# Varying a nanobody against ribosomal protein bL21c

The target is large ribosomal subunit protein bL21c from Guillardia theta: MKYAIIEASGKQFWVEPGRFYDFNSLNVEPGDKIALTRVLLINDNGNITVGKPCLDNVKVEATVLGHLRGQKVTVYKMQPKKKTRKKQGHRTNLTRLLIDNIIN

The starting binder is a nanobody of 119 residues: DVQLVESGGGLVQAGGSLRLSCAASGFTFRSYTMYWGRQAPGKGREWVSGITYKKGNTAYASSVKGRFTISRDNAKNTLYLQMNNLKPEDTALYYCAKMGSYKPGGDYWGQGTQVTVSS

Here is the predicted structure of the unmutated complex.
């Protein structure tokens, strides 16, 4: 099993090759290949290496799948009595990345 | 309403081939990244392959790369998955998916088509 913990926009993501994850939006186009370099930890088949804070020679290669908005937060509204639309009902702009490989 | 209807699944011998189709309606097909996923019995959903609306780039899970080919026909609003050299571990419910966008709503996926690979 190979995975990494990466940092993006103050959040940590446990990522594995062959899976996609939604990050805060990036200035990239669908189809682009990019590298995520803020890698805090890797596990390479049981061999765990921890950065201080980052591992300098590890990168995570990814393919941009596209852009989307995050889920709306209508769950917090238990009572749909309010007629006023929430002016701060923001949905975070996201970029979906497929994790291609962890290079260490 | 978004509708995705998968077809082309079935029973096939190991080493064989199948071509899945996904007929899409209710949205502007050419403007969305599309993907295939699968779910084997007792397992979570696994992303299989995607094709972007810009640049037309394709991406594949490592378990299928070199064996599967994703394509799309924007004139027919149809997504395809050509599956070659099938293995028993490819047995799953395969579903077509429309990736979300900046518009409201998330990803949408169809009911799926069963692929069963016998040894």
């Amino acid at each position: 099993m190979k995975y990494a913990i990466i940092e993006a926009s103050g959040k940590q993501f446990w990522v594995e090759p062959g899976r996609f994850y939604d990050f805060n939006s990036l200035n990239v186009e669908p189809g682009d290949k990019i590298a995520l370099t803020r890698v805090l930890l890797i596990n390479d088949n049981g061999n765990i290496t921890v950065g201080k804070p980052c591992l300098d020679n590890v990168k995570v290669e990814a393919t941009v799948l596209g852009h989307l908005r995050g889920q709306k937060v209508t769950v917090y509204k238990m009572q749909p009595k309010k007629k006023t639309r929430k002016k701060q009902g923001h949905r975070t702009n996201l970029t979906r990345l497929l994790i291609d490989n962890i290079i260490n | 309403d978004v509708q995705l209807v998968e077809s082309g699944g079935g029973l096939v011998q190991a080493g064989g081939s199948l071509r899945l189709s996904c007929a899409a309606s209710g949205f502007t097909f050419r403007s969305y990244t599309m993907y295939w996923g699968r779910q084997a019995p007792g397992k979570g959903r696994e992303w299989v392959s995607g094709i972007t609306y810009k640049k037309g780039n394709t991406a594949y899970a490592s378990s299928v790369k070199g064996r599967f080919t994703i394509s799309r026909d924007n004139a027919k609003n149809t997504l395809y998955l050509q599956m070659n050299n099938l293995k028993p571990e490819d047995t799953a419910l395969y579903y077509c998916a429309k990736m979300g966008s900046y518009k409201p709503g998330g990803d949408y996926w169809g009911q799926g088509t069963q692929v069963t690979v016998s040894s």

The site spans several target strands and their adjoining loops. Target F20, L65 and L98 offer a hydrophobic patch, while target E29, D32, R69, R91 and R96 supply charged groups. Numbering runs sequentially along each chain and follows no antibody scheme.

All structures and binding effects here are computed, not measured. Each trial starts from the best design so far, called the incumbent, and is compared with it.

## Trial 1: A59->F

Binder A59, in CDR2, only grazes target L98. Would A59->F strengthen the binder's grip?

Prediction: Yes, it strengthens binding, and the change is kept. F59 rests against target L65 and L98, and binder W47 gains a hydrogen bond to the backbone of target G18. The ring probably covers hydrophobic surface that a methyl group cannot reach.

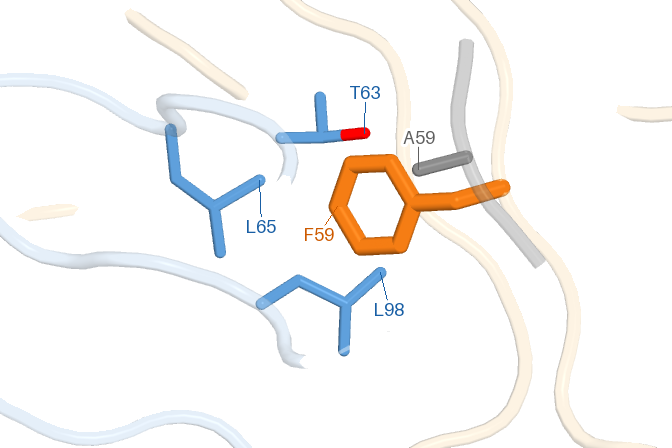
Binder change A59->F, with the old side chain in gray, the new one in orange and target T63, L65 and L98 in blue. In every panel, a dashed line is a polar contact in that particular model; the discussion ignores those that don't recur across predictions.

## Trial 2: S101->L

Binder S101, in CDR3, shares a backbone-to-backbone hydrogen bond with target R69. Does S101->L hurt or help binding?

Prediction: It helps, and L101 joins the incumbent. The backbone bond persists, while binder Y35 and F59 now touch target F20 and binder Y102 meets target R91. Leucine gains no contact of its own, so it may act indirectly by settling the loop.

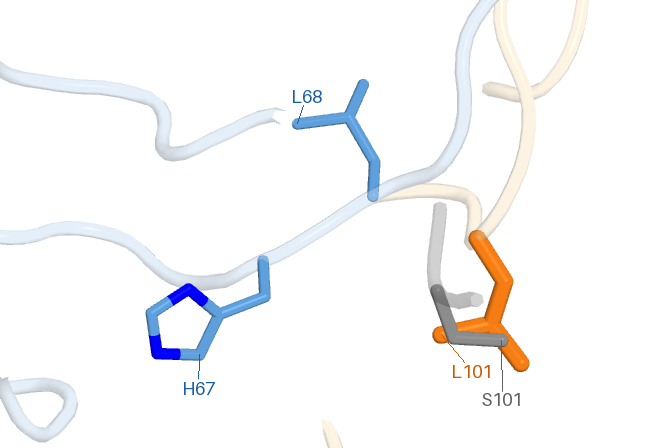
Binder change S101->L beside target H67 and L68.

## Trial 3: N57->T

Binder N57, in CDR2, lies against target G31 and hydrogen-bonds to its backbone. Could N57->T boost affinity?

Prediction: Yes, it likely boosts binding greatly, and T57 is carried forward. Threonine makes the same contacts, and binder K103 loses touch with target D22, so the contacts do not explain the gain. A compact, beta-branched residue may hold the local backbone in a better shape.

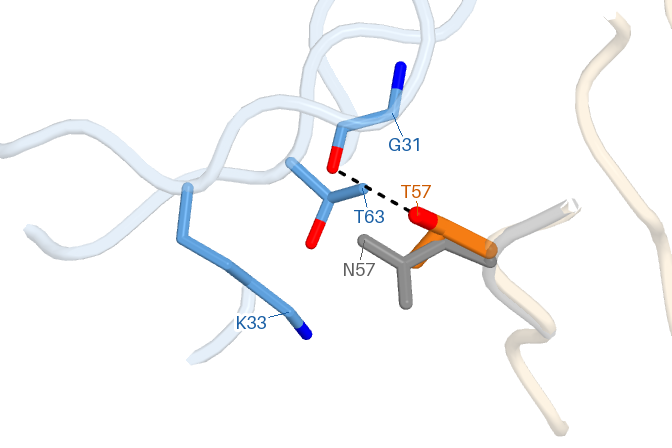
Binder change N57->T with target G31, K33 and T63.

## Trial 4: F59->N

Binder F59 now sits against target F20, L65 and L98. Would you expect F59->N to loosen the binder's hold?

Prediction: Yes, it loosens sharply, and the incumbent stays. The variant cannot be placed reliably on the target. A small polar amide is presumably a poor substitute for a ring among hydrophobic side chains.

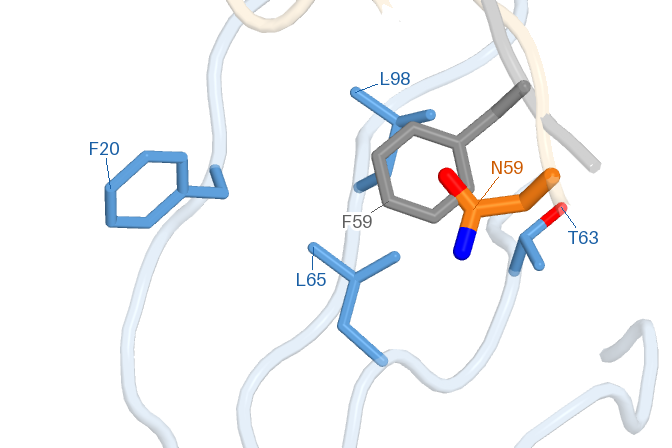
Binder change F59->N with target F20, T63, L65 and L98.

## Trial 5: F59->A/P104->H

Binder F59 covers the target's hydrophobic patch, and binder P104, in CDR3, touches target Q71. Would F59->A/P104->H strengthen the grip?

Prediction: No, it weakens the grip greatly, and neither change is kept. H104 still touches target Q71, but A59 reaches only target L98, and binder W47 loses its contacts with target G18. Losing the ring is a plausible cause, given trial 1, although a cost from histidine cannot be excluded.

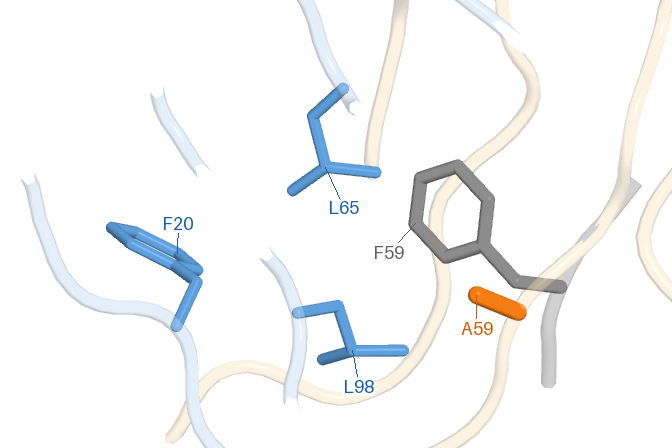
Binder change F59->A with target F20, L65 and L98.

## Trial 6: Y35->L

Binder Y35, in CDR1, leans on target F20. Does Y35->L hurt or help binding?

Prediction: Neither, so the incumbent retains Y35. Leucine also contacts target F20, which suggests that a nonpolar surface suffices here and that the tyrosine hydroxyl adds little.

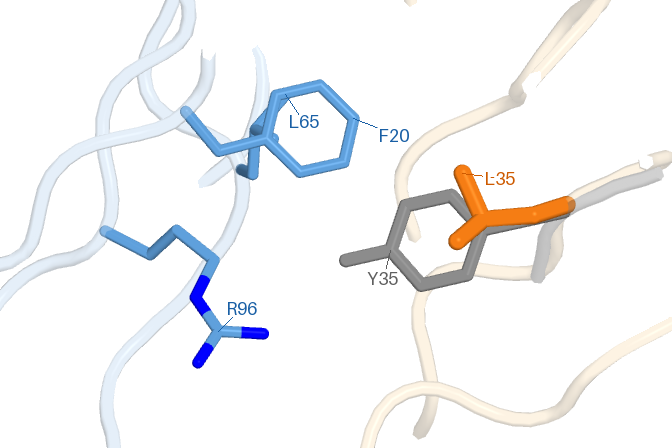
Binder change Y35->L near target F20, L65 and R96.

## Trial 7: D107->W

Binder D107, in CDR3, forms a salt bridge with target R96. Could D107->W boost affinity?

Prediction: No, it likely reduces binding severely, and D107 stays. No dependable bound structure emerges. Tryptophan removes a charge and adds a great deal of bulk, so crowding could matter as much as the missing salt bridge, or more.

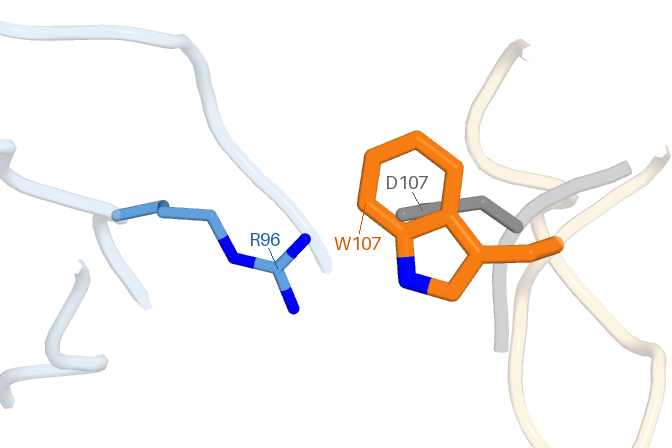
Binder change D107->W, laid onto the earlier design's pose, with target R96.

## Trial 8: T52->S

Binder T52, in CDR2, nestles against target P30, G31 and L65. Would you expect T52->S to loosen the hold?

Prediction: Yes, it loosens greatly, and the incumbent stands. The variant's position on the target is uncertain. Serine keeps the hydroxyl but lacks threonine's methyl group, which may fill a small nonpolar gap or help stiffen CDR2.

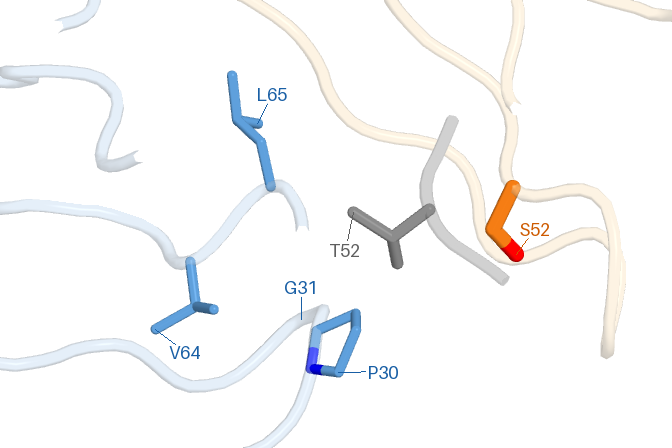
Binder change T52->S among target P30, G31, V64 and L65.

## Trial 9: T33->Q

Binder T33, in CDR1, hydrogen-bonds to the backbone of target L65. Would T33->Q strengthen the grip?

Prediction: No, the grip is far weaker, and T33 is retained. Glutamine still bonds to that backbone, but the binder shifts. Binder W47 rearranges its contacts with target G18, and binder T52 parts from target P30. The longer side chain probably preserves its hydrogen bond at the expense of the surrounding fit.

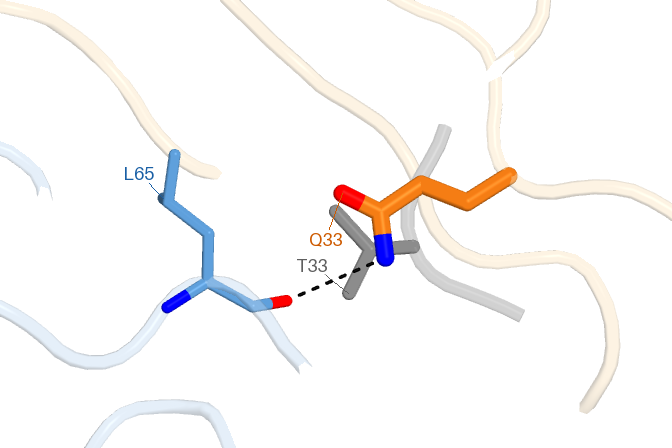
Binder change T33->Q beside target L65.

## Trial 10: M99->N

Binder M99, in CDR3, lies across target L65, G66 and R96. Does M99->N hurt or help binding?

Prediction: It hurts badly, and the change is dropped. The modelled complex is too uncertain to read. Methionine's flexible, nonpolar chain likely molds to this surface in a way that the shorter, polar asparagine cannot.

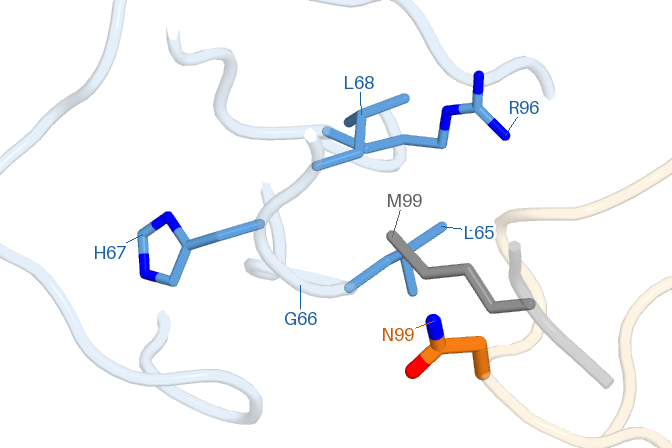
Binder change M99->N with target L65, G66, H67, L68 and R96.

## Trial 11: T57->E

Binder T57 touches target G31 and hydrogen-bonds to its backbone. Could T57->E boost affinity?

Prediction: No, it likely reduces binding, so T57 remains. Glutamate touches target G31 and K33 and forms a salt bridge with the latter, but the hydrogen bond to the backbone disappears. Surface charge pairs compete with water, and this one apparently does not repay the loss of threonine's bond and compact shape.

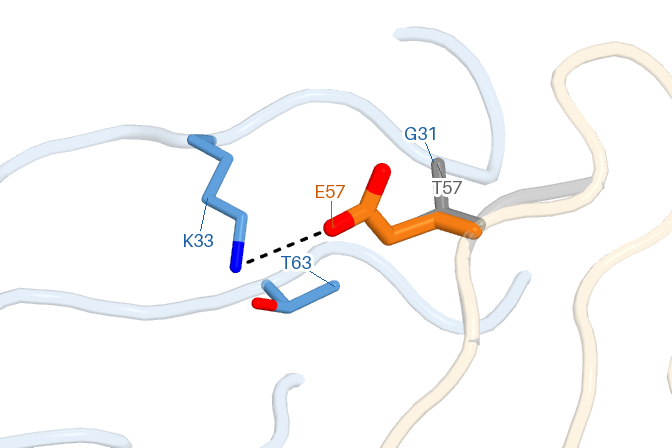
Binder change T57->E with target G31, K33 and T63.

## Trial 12: Y53->N/F59->M

In CDR2, binder Y53 rests on target P30, and binder F59 on target F20, L65 and L98. Would you expect Y53->N/F59->M to loosen the hold?

Prediction: Yes, by a wide margin, and both changes are discarded. N53 still meets target P30. M59 touches target T63, L65 and L98 but misses F20, and binder W47 lets go of target G18. Either lost ring could be responsible, since neither change is tested alone.

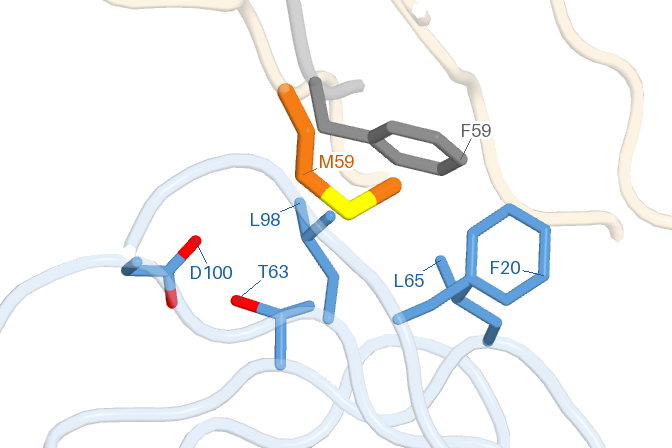
Binder change F59->M with target F20, T63, L65, L98 and D100.

## Trial 13: Y35->H/T52->S

Binder Y35 contacts target F20, while binder T52 contacts target P30, G31 and L65. Would Y35->H/T52->S strengthen the grip?

Prediction: No, it weakens the grip severely, leaving the incumbent in place. There is no trustworthy bound arrangement to inspect. T52->S alone has a large predicted cost in trial 8 and could account for this result. Histidine does not rescue it, but its own effect is unknown.

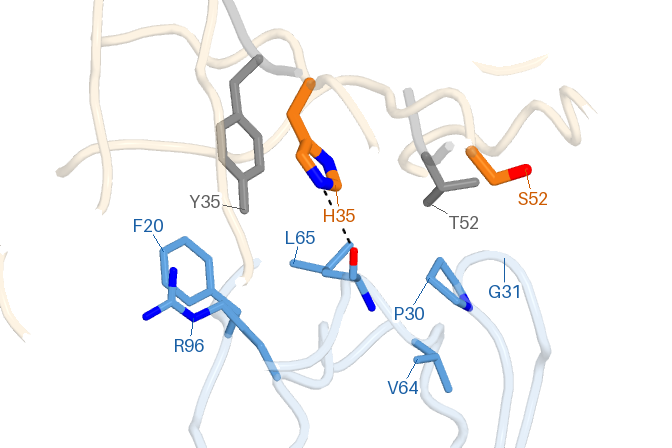
Binder changes Y35->H/T52->S with target F20, P30, G31, V64, L65 and R96.

## Trial 14: P104->Y

Binder P104 lies against Q71 in a target loop. Does P104->Y hurt or help binding?

Prediction: Neither, and the incumbent is unchanged. Tyrosine keeps the contact with target Q71, while target R96 loses both its contact with binder M99 and its salt bridge with binder D107. That bridge may therefore be dispensable, which points toward tryptophan's bulk as a problem in trial 7.

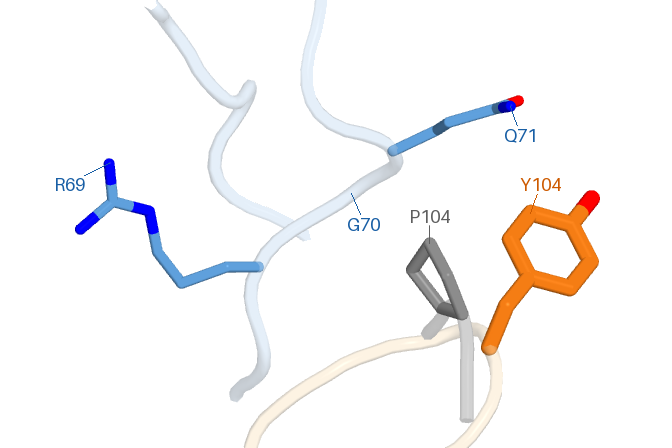
Binder change P104->Y beside target R69, G70 and Q71.

## Trial 15: T58->K/P104->D

Binder T58, in CDR2, has no lasting contact with the target, and binder P104 touches target Q71. Could T58->K/P104->D boost affinity?

Prediction: Yes, it likely boosts binding, and both changes enter the incumbent. D104 still touches target Q71 and adds a hydrogen bond to the backbone of target K72 and a salt bridge with target R91. Binder K103 also meets target G70, while K58 finds no steady partner. An acid facing this basic region is a plausible explanation, but the two changes are not separated, so the gain belongs to the pair.

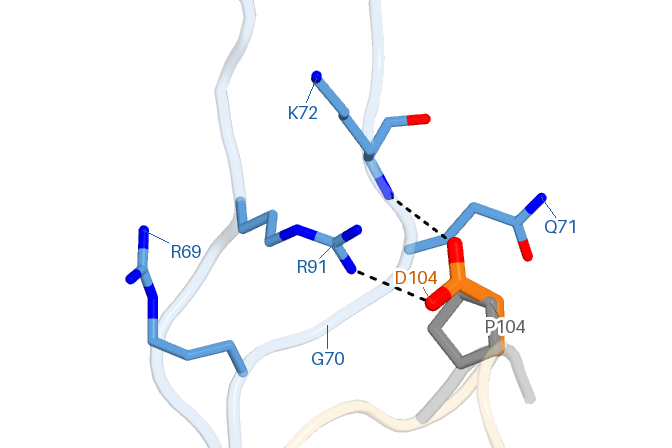
Binder change P104->D with target R69, G70, Q71, K72 and R91.

## Trial 16: F59->D/L101->Q

Binder F59 covers target F20, L65 and L98, and binder L101 pairs its backbone with that of target R69. Would you expect F59->D/L101->Q to loosen the hold?

Prediction: Yes, it loosens greatly, and neither change is kept. The binder shifts, and Q101 loses the backbone bond, merely brushing target H67 and L68. D59 forms a salt bridge with target K33, hydrogen-bonds to target T63 and touches target L98, but lies near the negative charge of target D100. Repulsion, lost hydrophobic contact and the broken backbone bond may all contribute.

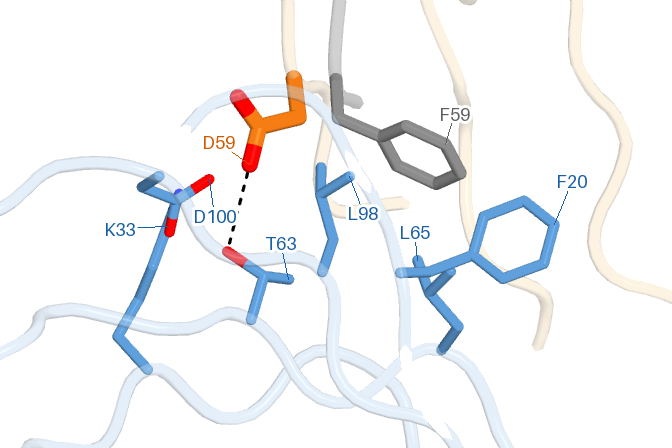
Binder change F59->D with target F20, K33, T63, L65, L98 and D100.

## Trial 17: T57->H

Binder T57 sits against target G31, hydrogen-bonded to its backbone. Would T57->H strengthen the grip?

Prediction: No, it weakens the grip, and T57 stays. Histidine touches target G31 and T63 but gives up the hydrogen bond. As with glutamate, a larger side chain seems less suited to this close approach to the target backbone.

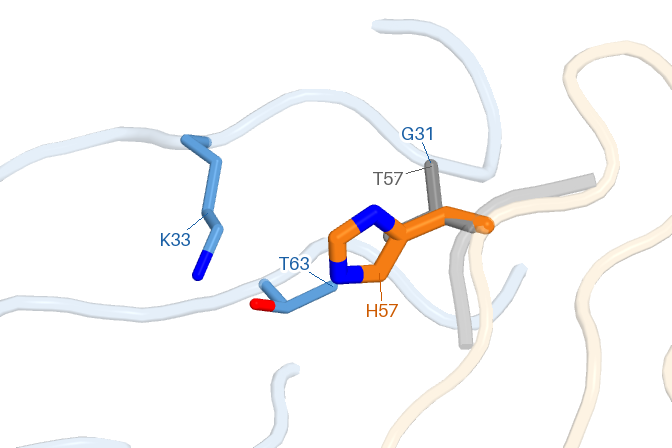
Binder change T57->H with target G31, K33 and T63.

## The best design

The incumbent from trial 15 is the best overall. It carries N57->T/T58->K/A59->F/S101->L/P104->D, has a confidently modelled interface and is predicted to bind far better than the start.

Its sequence is: DVQLVESGGGLVQAGGSLRLSCAASGFTFRSYTMYWGRQAPGKGREWVSGITYKKGTKFYASSVKGRFTISRDNAKNTLYLQMNNLKPEDTALYYCAKMGLYKDGGDYWGQGTQVTVSS

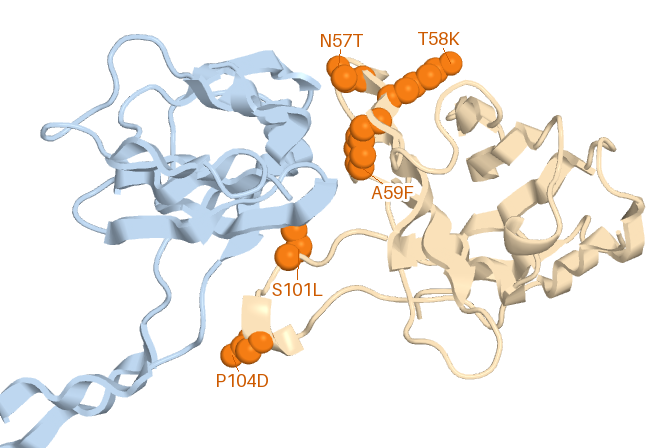
The whole final complex, with the target in pale blue, the binder in pale orange and the side chains that differ from the start as orange spheres.

## What this target wants from a binder

The predictions favor nonpolar cover for target F20, L65 and L98. Phenylalanine is the best residue tried at binder position 59, and binder W47, T52 and M99 share the patch with it. Binder position 35 accepts either tyrosine or leucine.

Beside the target backbone, they favor compact threonines at binder positions 33, 52 and 57, with T33 bonding to target L65 and T57 to target G31. In CDR3, leucine is preferred to serine at binder position 101, whose backbone pairs with target R69. Binder D104 and D107 complement target R91 and R96, although D104 is supported only together with binder K58.

The predictions argue against small or polar residues at binder position 59, asparagine at 99, serine at 52, longer side chains at 33 or 57, and tryptophan at 107. They also disfavor a new salt bridge that comes at the price of hydrophobic cover or a hydrogen bond to the target backbone.